The target is a methylated-DNA-protein-cysteine methyltransferase related protein from Gammaproteobacteria.

Target sequence: MQDEHKQRLFTLIGGIPAGKVAAYGQLADLAGLPRQARAVGRLLKELPKSSTLPWYRVVNSQGKISFPYGSQKYTEQKTRLQMEGVIFIKDKINMRVYQWA

Starting nanobody, numbered sequentially along the chain: EVQLVESGGGLVQPGGSLRLSCAASGFTLSNYAMSWVRQAPGKGLEWIGRIFGSGDIAYNPSLESLVTISRDNSKNTLYLQMNSLRAEDTATYYCARGPVSLSYLSLSQGGGVWGQGTTVTVSS

Structure prediction before any mutation:
Amino acid sequence: MQDEHKQRLFTLIGGIPAGKVAAYGQLADLAGLPRQARAVGRLLKELPKSSTLPWYRVVNSQGKISFPYGSQKYTEQKTRLQMEGVIFIKDKINMRVYQWA
Amino acid sequence: EVQLVESGGGLVQPGGSLRLSCAASGFTLSNYAMSWVRQAPGKGLEWIGRIFGSGDIAYNPSLESLVTISRDNSKNTLYLQMNSLRAEDTATYYCARGPVSLSYLSLSQGGGVWGQGTTVTVSS
Repeated sequence: MQDEHKQRLFTLIGGIPAGKVAAYGQLADLAGLPRQARAVGRLLKELPKSSTLPWYRVVNSQGKISFPYGSQKYTEQKTRLQMEGVIFIKDKINMRVYQWA
Repeated sequence: EVQLVESGGGLVQPGGSLRLSCAASGFTLSNYAMSWVRQAPGKGLEWIGRIFGSGDIAYNPSLESLVTISRDNSKNTLYLQMNSLRAEDTATYYCARGPVSLSYLSLSQGGGVWGQGTTVTVSS
């Protein structure tokens, strides 16, 4: 991934408001990386643990957390979103309500 | 009238520190998400970080160890503390209210409110 695209993704992800989410493909499209949602996921996996970038506000297009159910990362992401007022129904977020427009 | 005015820029030696200020008028700073952005000569815009109305802060991971964003609500002023400055930190630094999108390749785009910038030069 070129450094210019990486900086665009940081700007986008850093701009997601508390209580809102964005989809991987949504961020990829906005970053000039159409159909490269996996690159966004890879970037987020490479963040230092100390990073303040709100990686947890990024979900898949169906409003689901991409980490395995019950994993440490899954639980952390769900908890942080719930603390921001995001409601899960059967492990799914209503994207019409919570997707950052 | 809504205005943002940056100050505190100047010449600094490598390894030095600076604190930049962004004075807001015409709106209450803490009601909005505010960002610091910089542009080095001949380069595109680089997002430094954002403070949300809640007080939560998100930093650009590439800069997080070098910068600290804070705000003083009684003075309606946003701050950027920069430490261990390097020649590559030479840039014009802007504060902005509202969205900072990836379609920004210049300060005239994006629909947010921007200040005029303050210039930091890091040179031995």

All structures and binding effects here are computed predictions, and none were measured.

## Step 1: L105F

Leu105, in the binder's CDR3, only grazed target Arg8. Against the starting design, which served as the first template, L105F likely lost on binding. The variant could not be placed reliably on the target, so no contacts explain the loss.

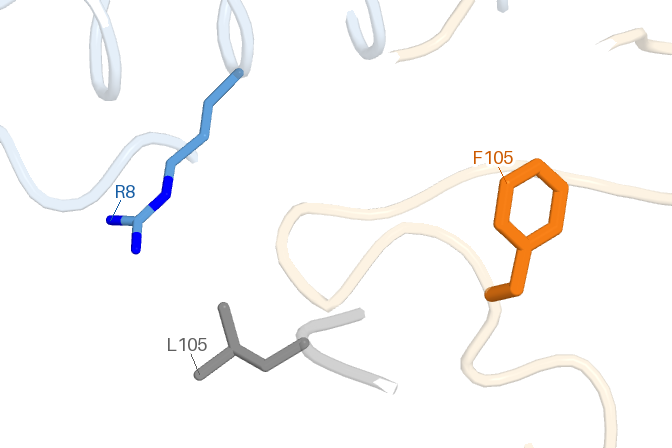
L105F beside target Arg8, with the old side chain gray, the new one orange and the target blue. Each close-up shows one of several predicted models, with close polar atoms joined by dashes; the text goes by what most predictions agree on, which may be fewer bonds.

## Step 2: A58T/V100H/L102F

In the binder, Ala58 brushed target Gly14, Thr52 and Pro54, Val100 had no stable contact, and Leu102 rested against target Leu12. With these mutations, recognition was predicted to deteriorate. No dependable binding mode emerged, and the blame cannot be divided.

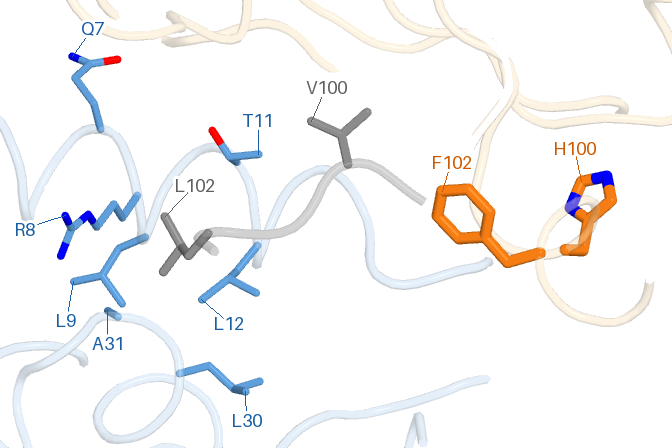
L102F and V100H near target Gln7, Arg8, Thr11 and Leu12.

## Step 3: R50L/F52N

In CDR2, Arg50 lay against target Gly15, while Phe52 skimmed target Gly14, Ile16, Pro17 and Arg57. The computed effect of R50L/F52N was detrimental. The pair removed a charge and an aromatic ring, but the modelled complex was too uncertain to show which mattered.

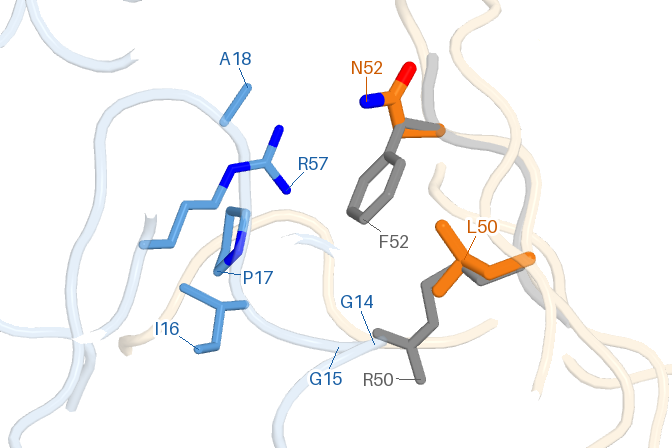
F52N and R50L with target Gly14 through Ala18 and Arg57.

## Step 4: L105V

This mutation shortened binder Leu105, at the edge of target Arg8. The prediction was weakened binding relative to the template. No reliable pose resulted, but with both phenylalanine and valine losing, leucine's shape may matter here.

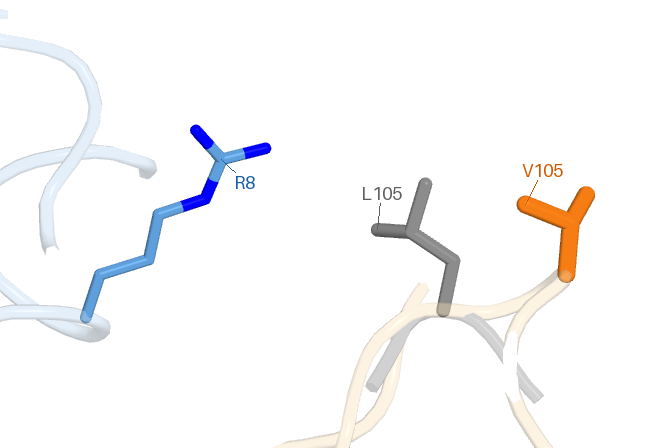
L105V beside target Arg8.

## Step 5: F52W/L102W

Tryptophan replaced binder Phe52, loosely against the target's Gly14 to Pro17 stretch, and binder Leu102, on target Leu12. The pair is worth a look because it impaired predicted binding. Two indole rings may have been too bulky, though no trustworthy pose showed this.

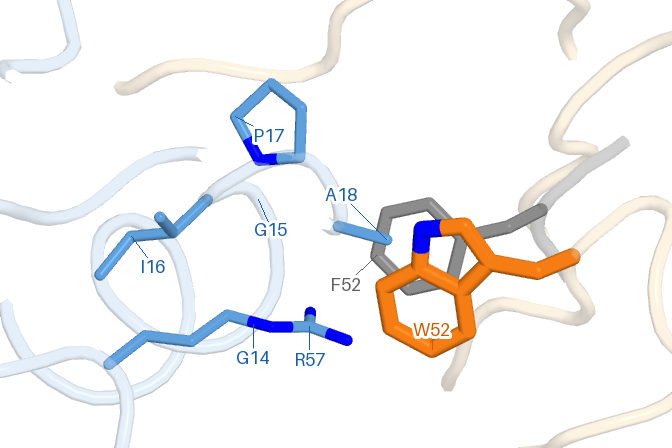
F52W with target Gly14 through Ala18 and Arg57.

## Step 6: R50N/F52H

Binder Arg50, on target Gly15, became asparagine, and Phe52, in light contact around target Pro17, became histidine. The variant was predicted to bind far more tightly, and it became the template.

Both new residues hydrogen-bonded to the backbone of target Gly14. His52 also nestled against target Gly15 and Pro17, and binder Asp56 gained a salt bridge to target Arg57. Glycines at a helix end leave the backbone accessible, which probably suits compact hydrogen-bond donors. Neither mutation was tried alone, so the credit belongs to the pair.

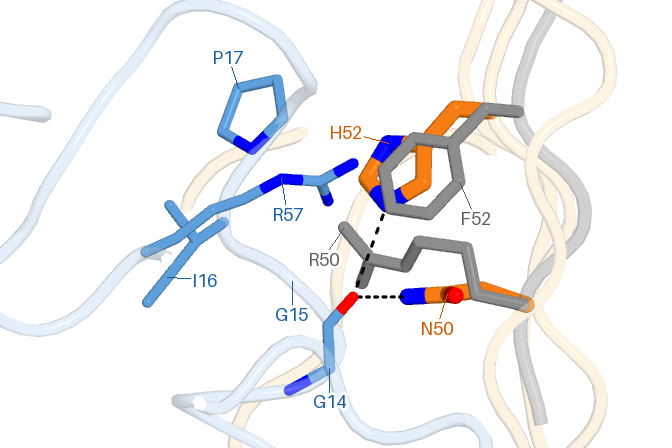
F52H and R50N with target Gly14, Gly15, Pro17 and Arg57.

## Step 7: N50R/H52L

This step replaced binder Asn50 and His52, both bonded to target Gly14. Against the new template, it likely lost on binding by a wide margin. No clear pose remained. Leucine's side chain cannot hydrogen-bond, and arginine may be too long to stand in for asparagine.

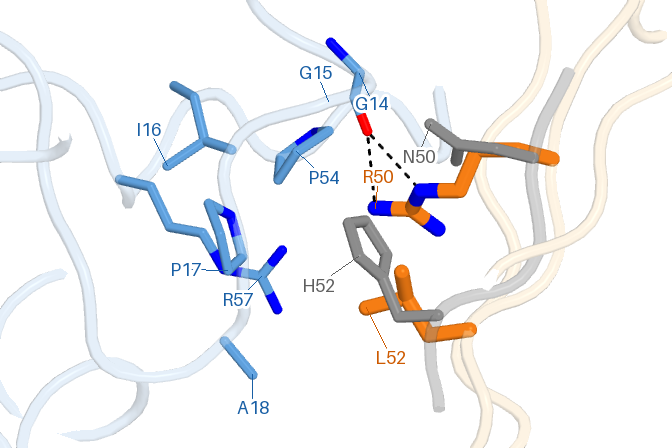
N50R and H52L near target Gly14, Gly15, Pro17 and Pro54.

## Step 8: Y32S/H52L/G111M

Binder His52 held target Gly14, Gly15 and Pro17, whereas Tyr32 in CDR1 and Gly111 in CDR3 made no lasting contact. With all three mutated, recognition was expected to deteriorate sharply. The binder's placement became uncertain. Losing histidine is the natural suspect, although the other mutations could have altered the loops.

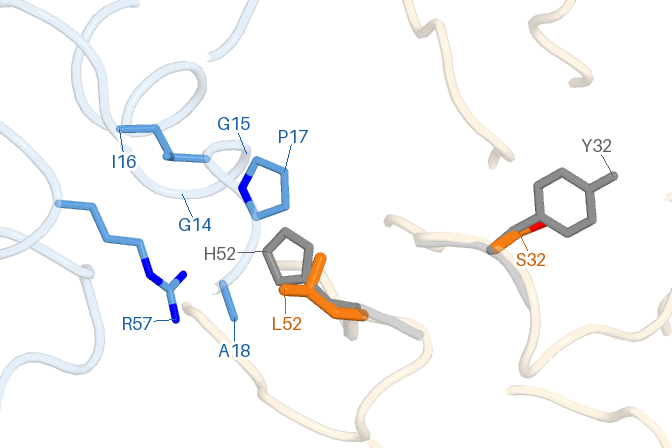
H52L and Y32S, with target Gly14 through Ala18 and Arg57.

## Step 9: H52D/D56W/A58H

In CDR2, His52 bonded to target Gly14, Asp56 paired with target Arg57, and Ala58 grazed target Thr52 and Pro54. The modelled effect on binding was detrimental.

The binder shifted. Its Asp52 took over the Arg57 salt bridge but sat near target Glu84, a like charge, and Trp56 found no steady partner. Binder His58 bonded to the target's Thr52 backbone and leaned on Pro54, which apparently did not offset the losses.

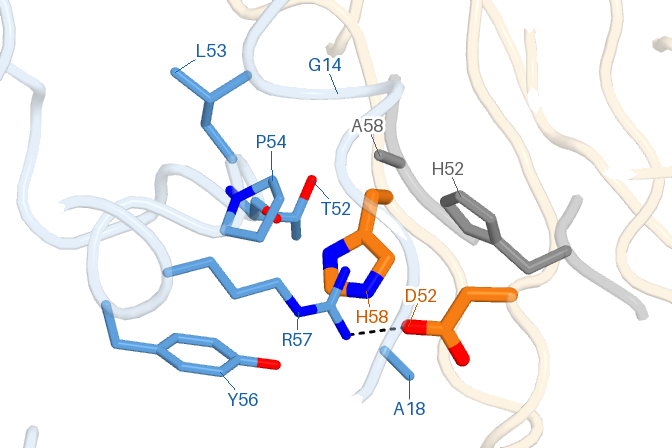
H52D and A58H with target Gly14, Thr52, Pro54 and Arg57.

## Step 10: D56L/A58P/L102F

These mutations replaced the binder's salt-bridging Asp56, its lightly engaged Ala58, and Leu102, which now lay against target Gln7, Arg8 and Thr11. The prediction was greatly weakened binding. Pro58 settled on target Pro54, but the salt bridge vanished, Phe102 had no stable contact, and binder His52 left target Pro17. Any of these losses could have contributed.

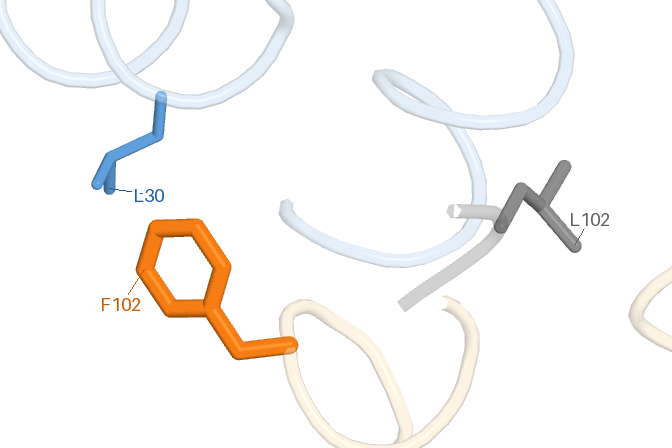
L102F with target Leu30.

## Step 11: N50H/A58R

Binder Asn50 bonded to target Gly14, which Ala58 only brushed. N50H/A58R deserves attention because it severely impaired computed binding. No convincing complex formed, perhaps because the larger side chains crowded this close approach to the target backbone.

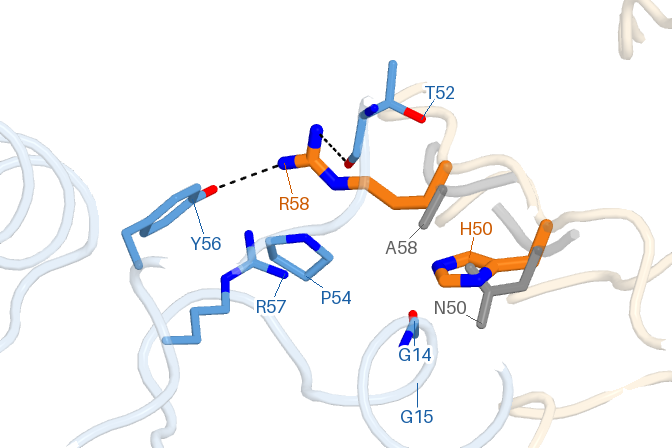
A58R and N50H near target Gly14, Thr52, Pro54 and Arg57.

## Step 12: D56S

Only binder Asp56, the partner of target Arg57, changed here. The variant was predicted to bind much less tightly than the template. Ser56 made no steady contact, and binder His52 slipped off target Pro17. This single mutation suggests that the salt bridge matters and may also help seat CDR2.

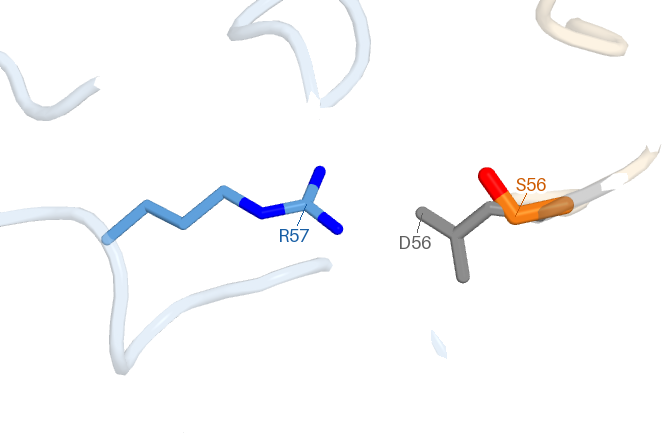
D56S beside target Arg57.

## Step 13: H52F/Q109F

Phenylalanine replaced binder His52, on target Gly14, Gly15 and Pro17, and binder Gln109, which had no regular partner. Against the template, the pair likely lost heavily on binding. The pose was unresolved. An aromatic ring without histidine's hydrogen bond may be insufficient, though Q109F clouds that inference.

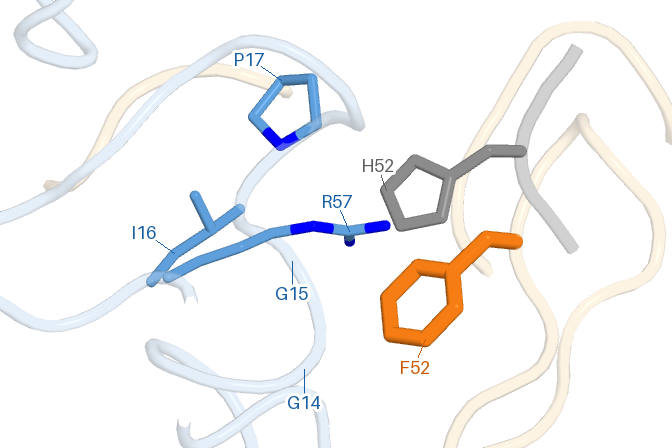
H52F with target Gly14, Gly15, Pro17 and Arg57.

## Step 14: N50R/H52L/I57P

The binder's Gly14 partners changed as in step 7, along with its Ile57, which skimmed target Thr52. Recognition was predicted to deteriorate greatly. Again no reliable pose emerged. The first two mutations had already lost badly together, so proline's own effect is unknown.

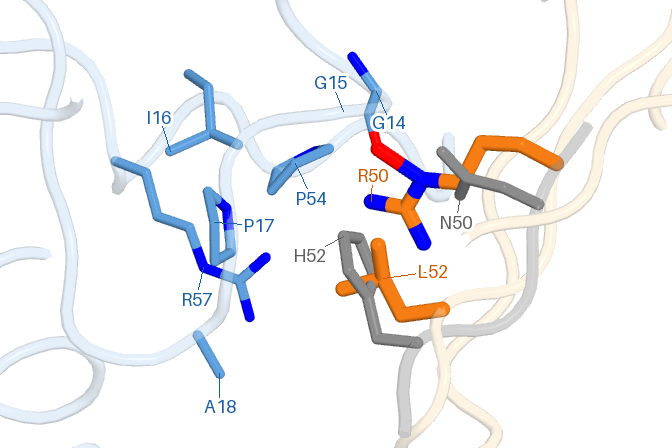
H52L and N50R near target Gly14, Gly15, Pro17 and Arg57.

## Step 15: G53A

Binder Gly53, next to His52, made no steady target contact. The computed effect of G53A was favorable, and the variant became the template. Ala53 made none either, so contacts do not explain the gain. Alanine restricts the backbone more than glycine and may have steadied CDR2.

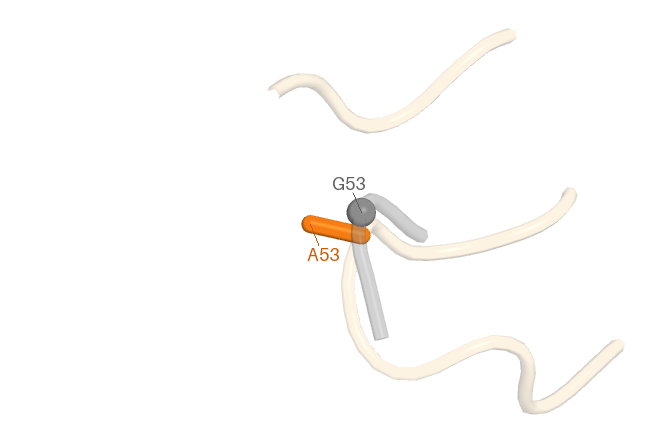
G53A, with no target residue close enough to draw.

## Step 16: I57T/V100W

Binder Ile57 and Val100 lightly touched target Thr52 and Thr11, respectively. The prediction was much weaker binding than the template's. Thr57 stayed marginal, while Trp100 pressed on target Thr11 and Gly15. However, the binder lost the Asp56 salt bridge and the His52 contact with target Pro17, suggesting that the new packing came at CDR2's expense.

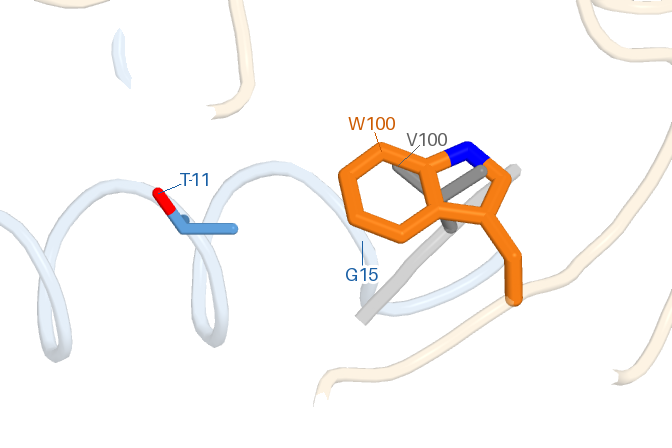
V100W with target Thr11 and Gly15.

## Step 17: D56E/I57T/L102R

In the template, Asp56 paired with target Arg57, Ile57 grazed target Thr52, and Leu102 lay on target Gln7 and Arg8. The combination is instructive because it strongly impaired predicted binding. Glu56 kept the salt bridge but approached target Glu84, and Arg102 merely brushed target Ala101. Charge repulsion and lost packing are both plausible causes, despite new contacts from binder Ser101 to target Thr11 and Leu12.

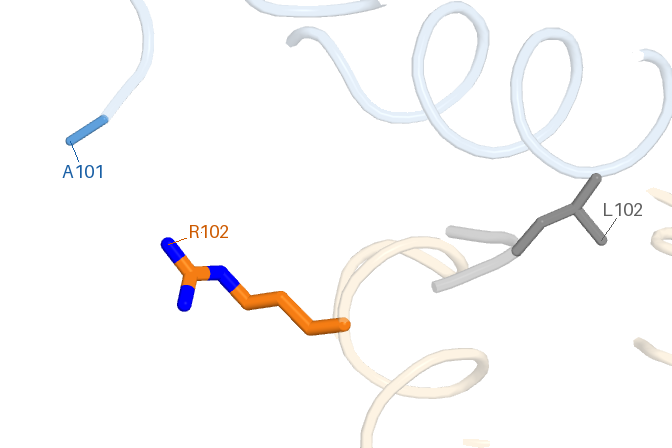
L102R with target Ala101.

## Step 18: S101K/L102I/Q109L

In CDR3, Ser101 skimmed target Thr11, Leu102 rested on target Gln7 and Arg8, and Gln109 had no stable contact. The variant was expected to bind more tightly, and it became the template.

Ile102 sat against target Arg8 and Leu12, while Lys101 and Leu109 made no lasting contact. Binder Leu105 gained a backbone hydrogen bond to target Arg8, and Leu107 met target Thr11. The loop probably fitted the helix better, though no single mutation can be credited.

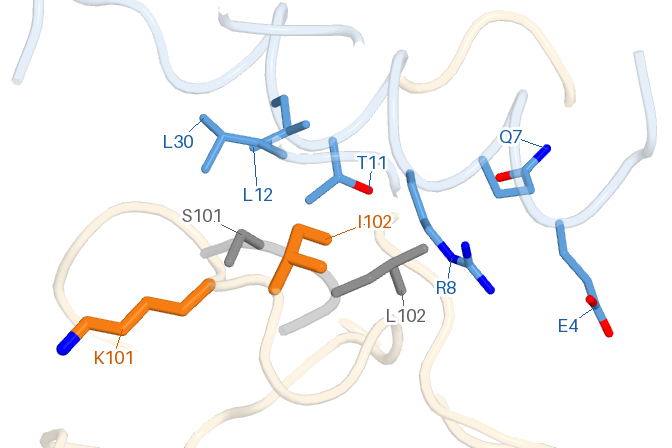
L102I and S101K near target Gln7, Arg8, Thr11 and Leu12.

## Step 19: H52T/L105Y

Binder His52 was bonded to target Gly14, and Leu105 to target Arg8. Against the template, H52T/L105Y likely lost on binding by a large margin. Neither new residue held a contact, the binder shifted, and its Asp56 salt bridge broke. Disturbing both loops probably undid their fit.

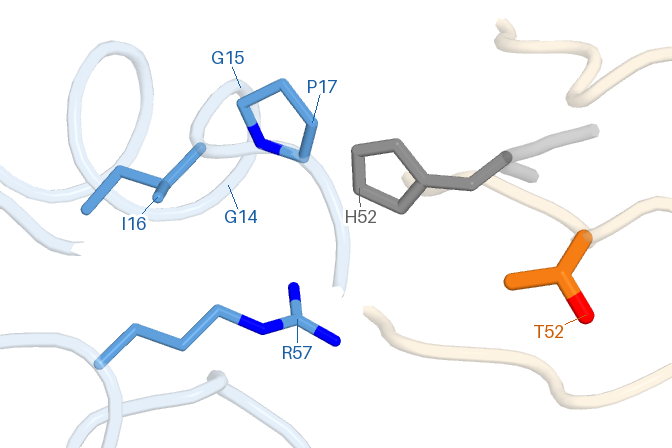
H52T with target Gly14, Gly15, Pro17 and Arg57.

## What this target wants

The best design carried R50N/F52H/G53A/S101K/L102I/Q109L. It was predicted to bind far better than the start, with a confidently modelled interface.

Final sequence: EVQLVESGGGLVQPGGSLRLSCAASGFTLSNYAMSWVRQAPGKGLEWIGNIHASGDIAYNPSLESLVTISRDNSKNTLYLQMNSLRAEDTATYYCARGPVKISYLSLSLGGGVWGQGTTVTVSS

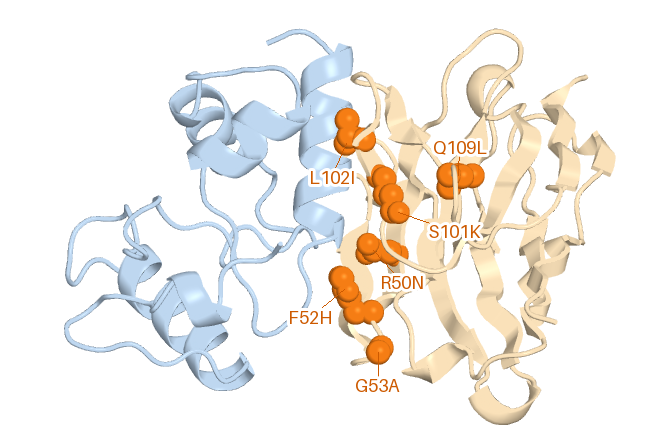
The final complex, with the target pale blue, the binder pale orange and the mutated side chains as orange spheres.

The predictions favor a compact, polar CDR2: Asn50 and His52 to hydrogen-bond with the target's Gly14 backbone, Asp56 to pair with target Arg57, and alanine over glycine at 53. In CDR3 they favor medium-sized aliphatic residues (Val100, Ile102, Leu105 and Leu107) along the target helix bearing Arg8, Thr11 and Leu12.

The rest of the interface was never mutated, so its preferences are untested. Binder Trp47 and Pro61 covered the hydrophobic patch around target Phe10 and Leu53, Asn60 and Ser62 bonded to target Gln7, and Tyr59 and Glu64 held target Thr52.

The predictions argue against replacing binder Asn50 or His52, removing the charge at 56, or bringing an acid close to target Glu84. Aromatics at binder positions 100, 102 and 105 are also best avoided: they appeared only in losing variants, although usually alongside other mutations.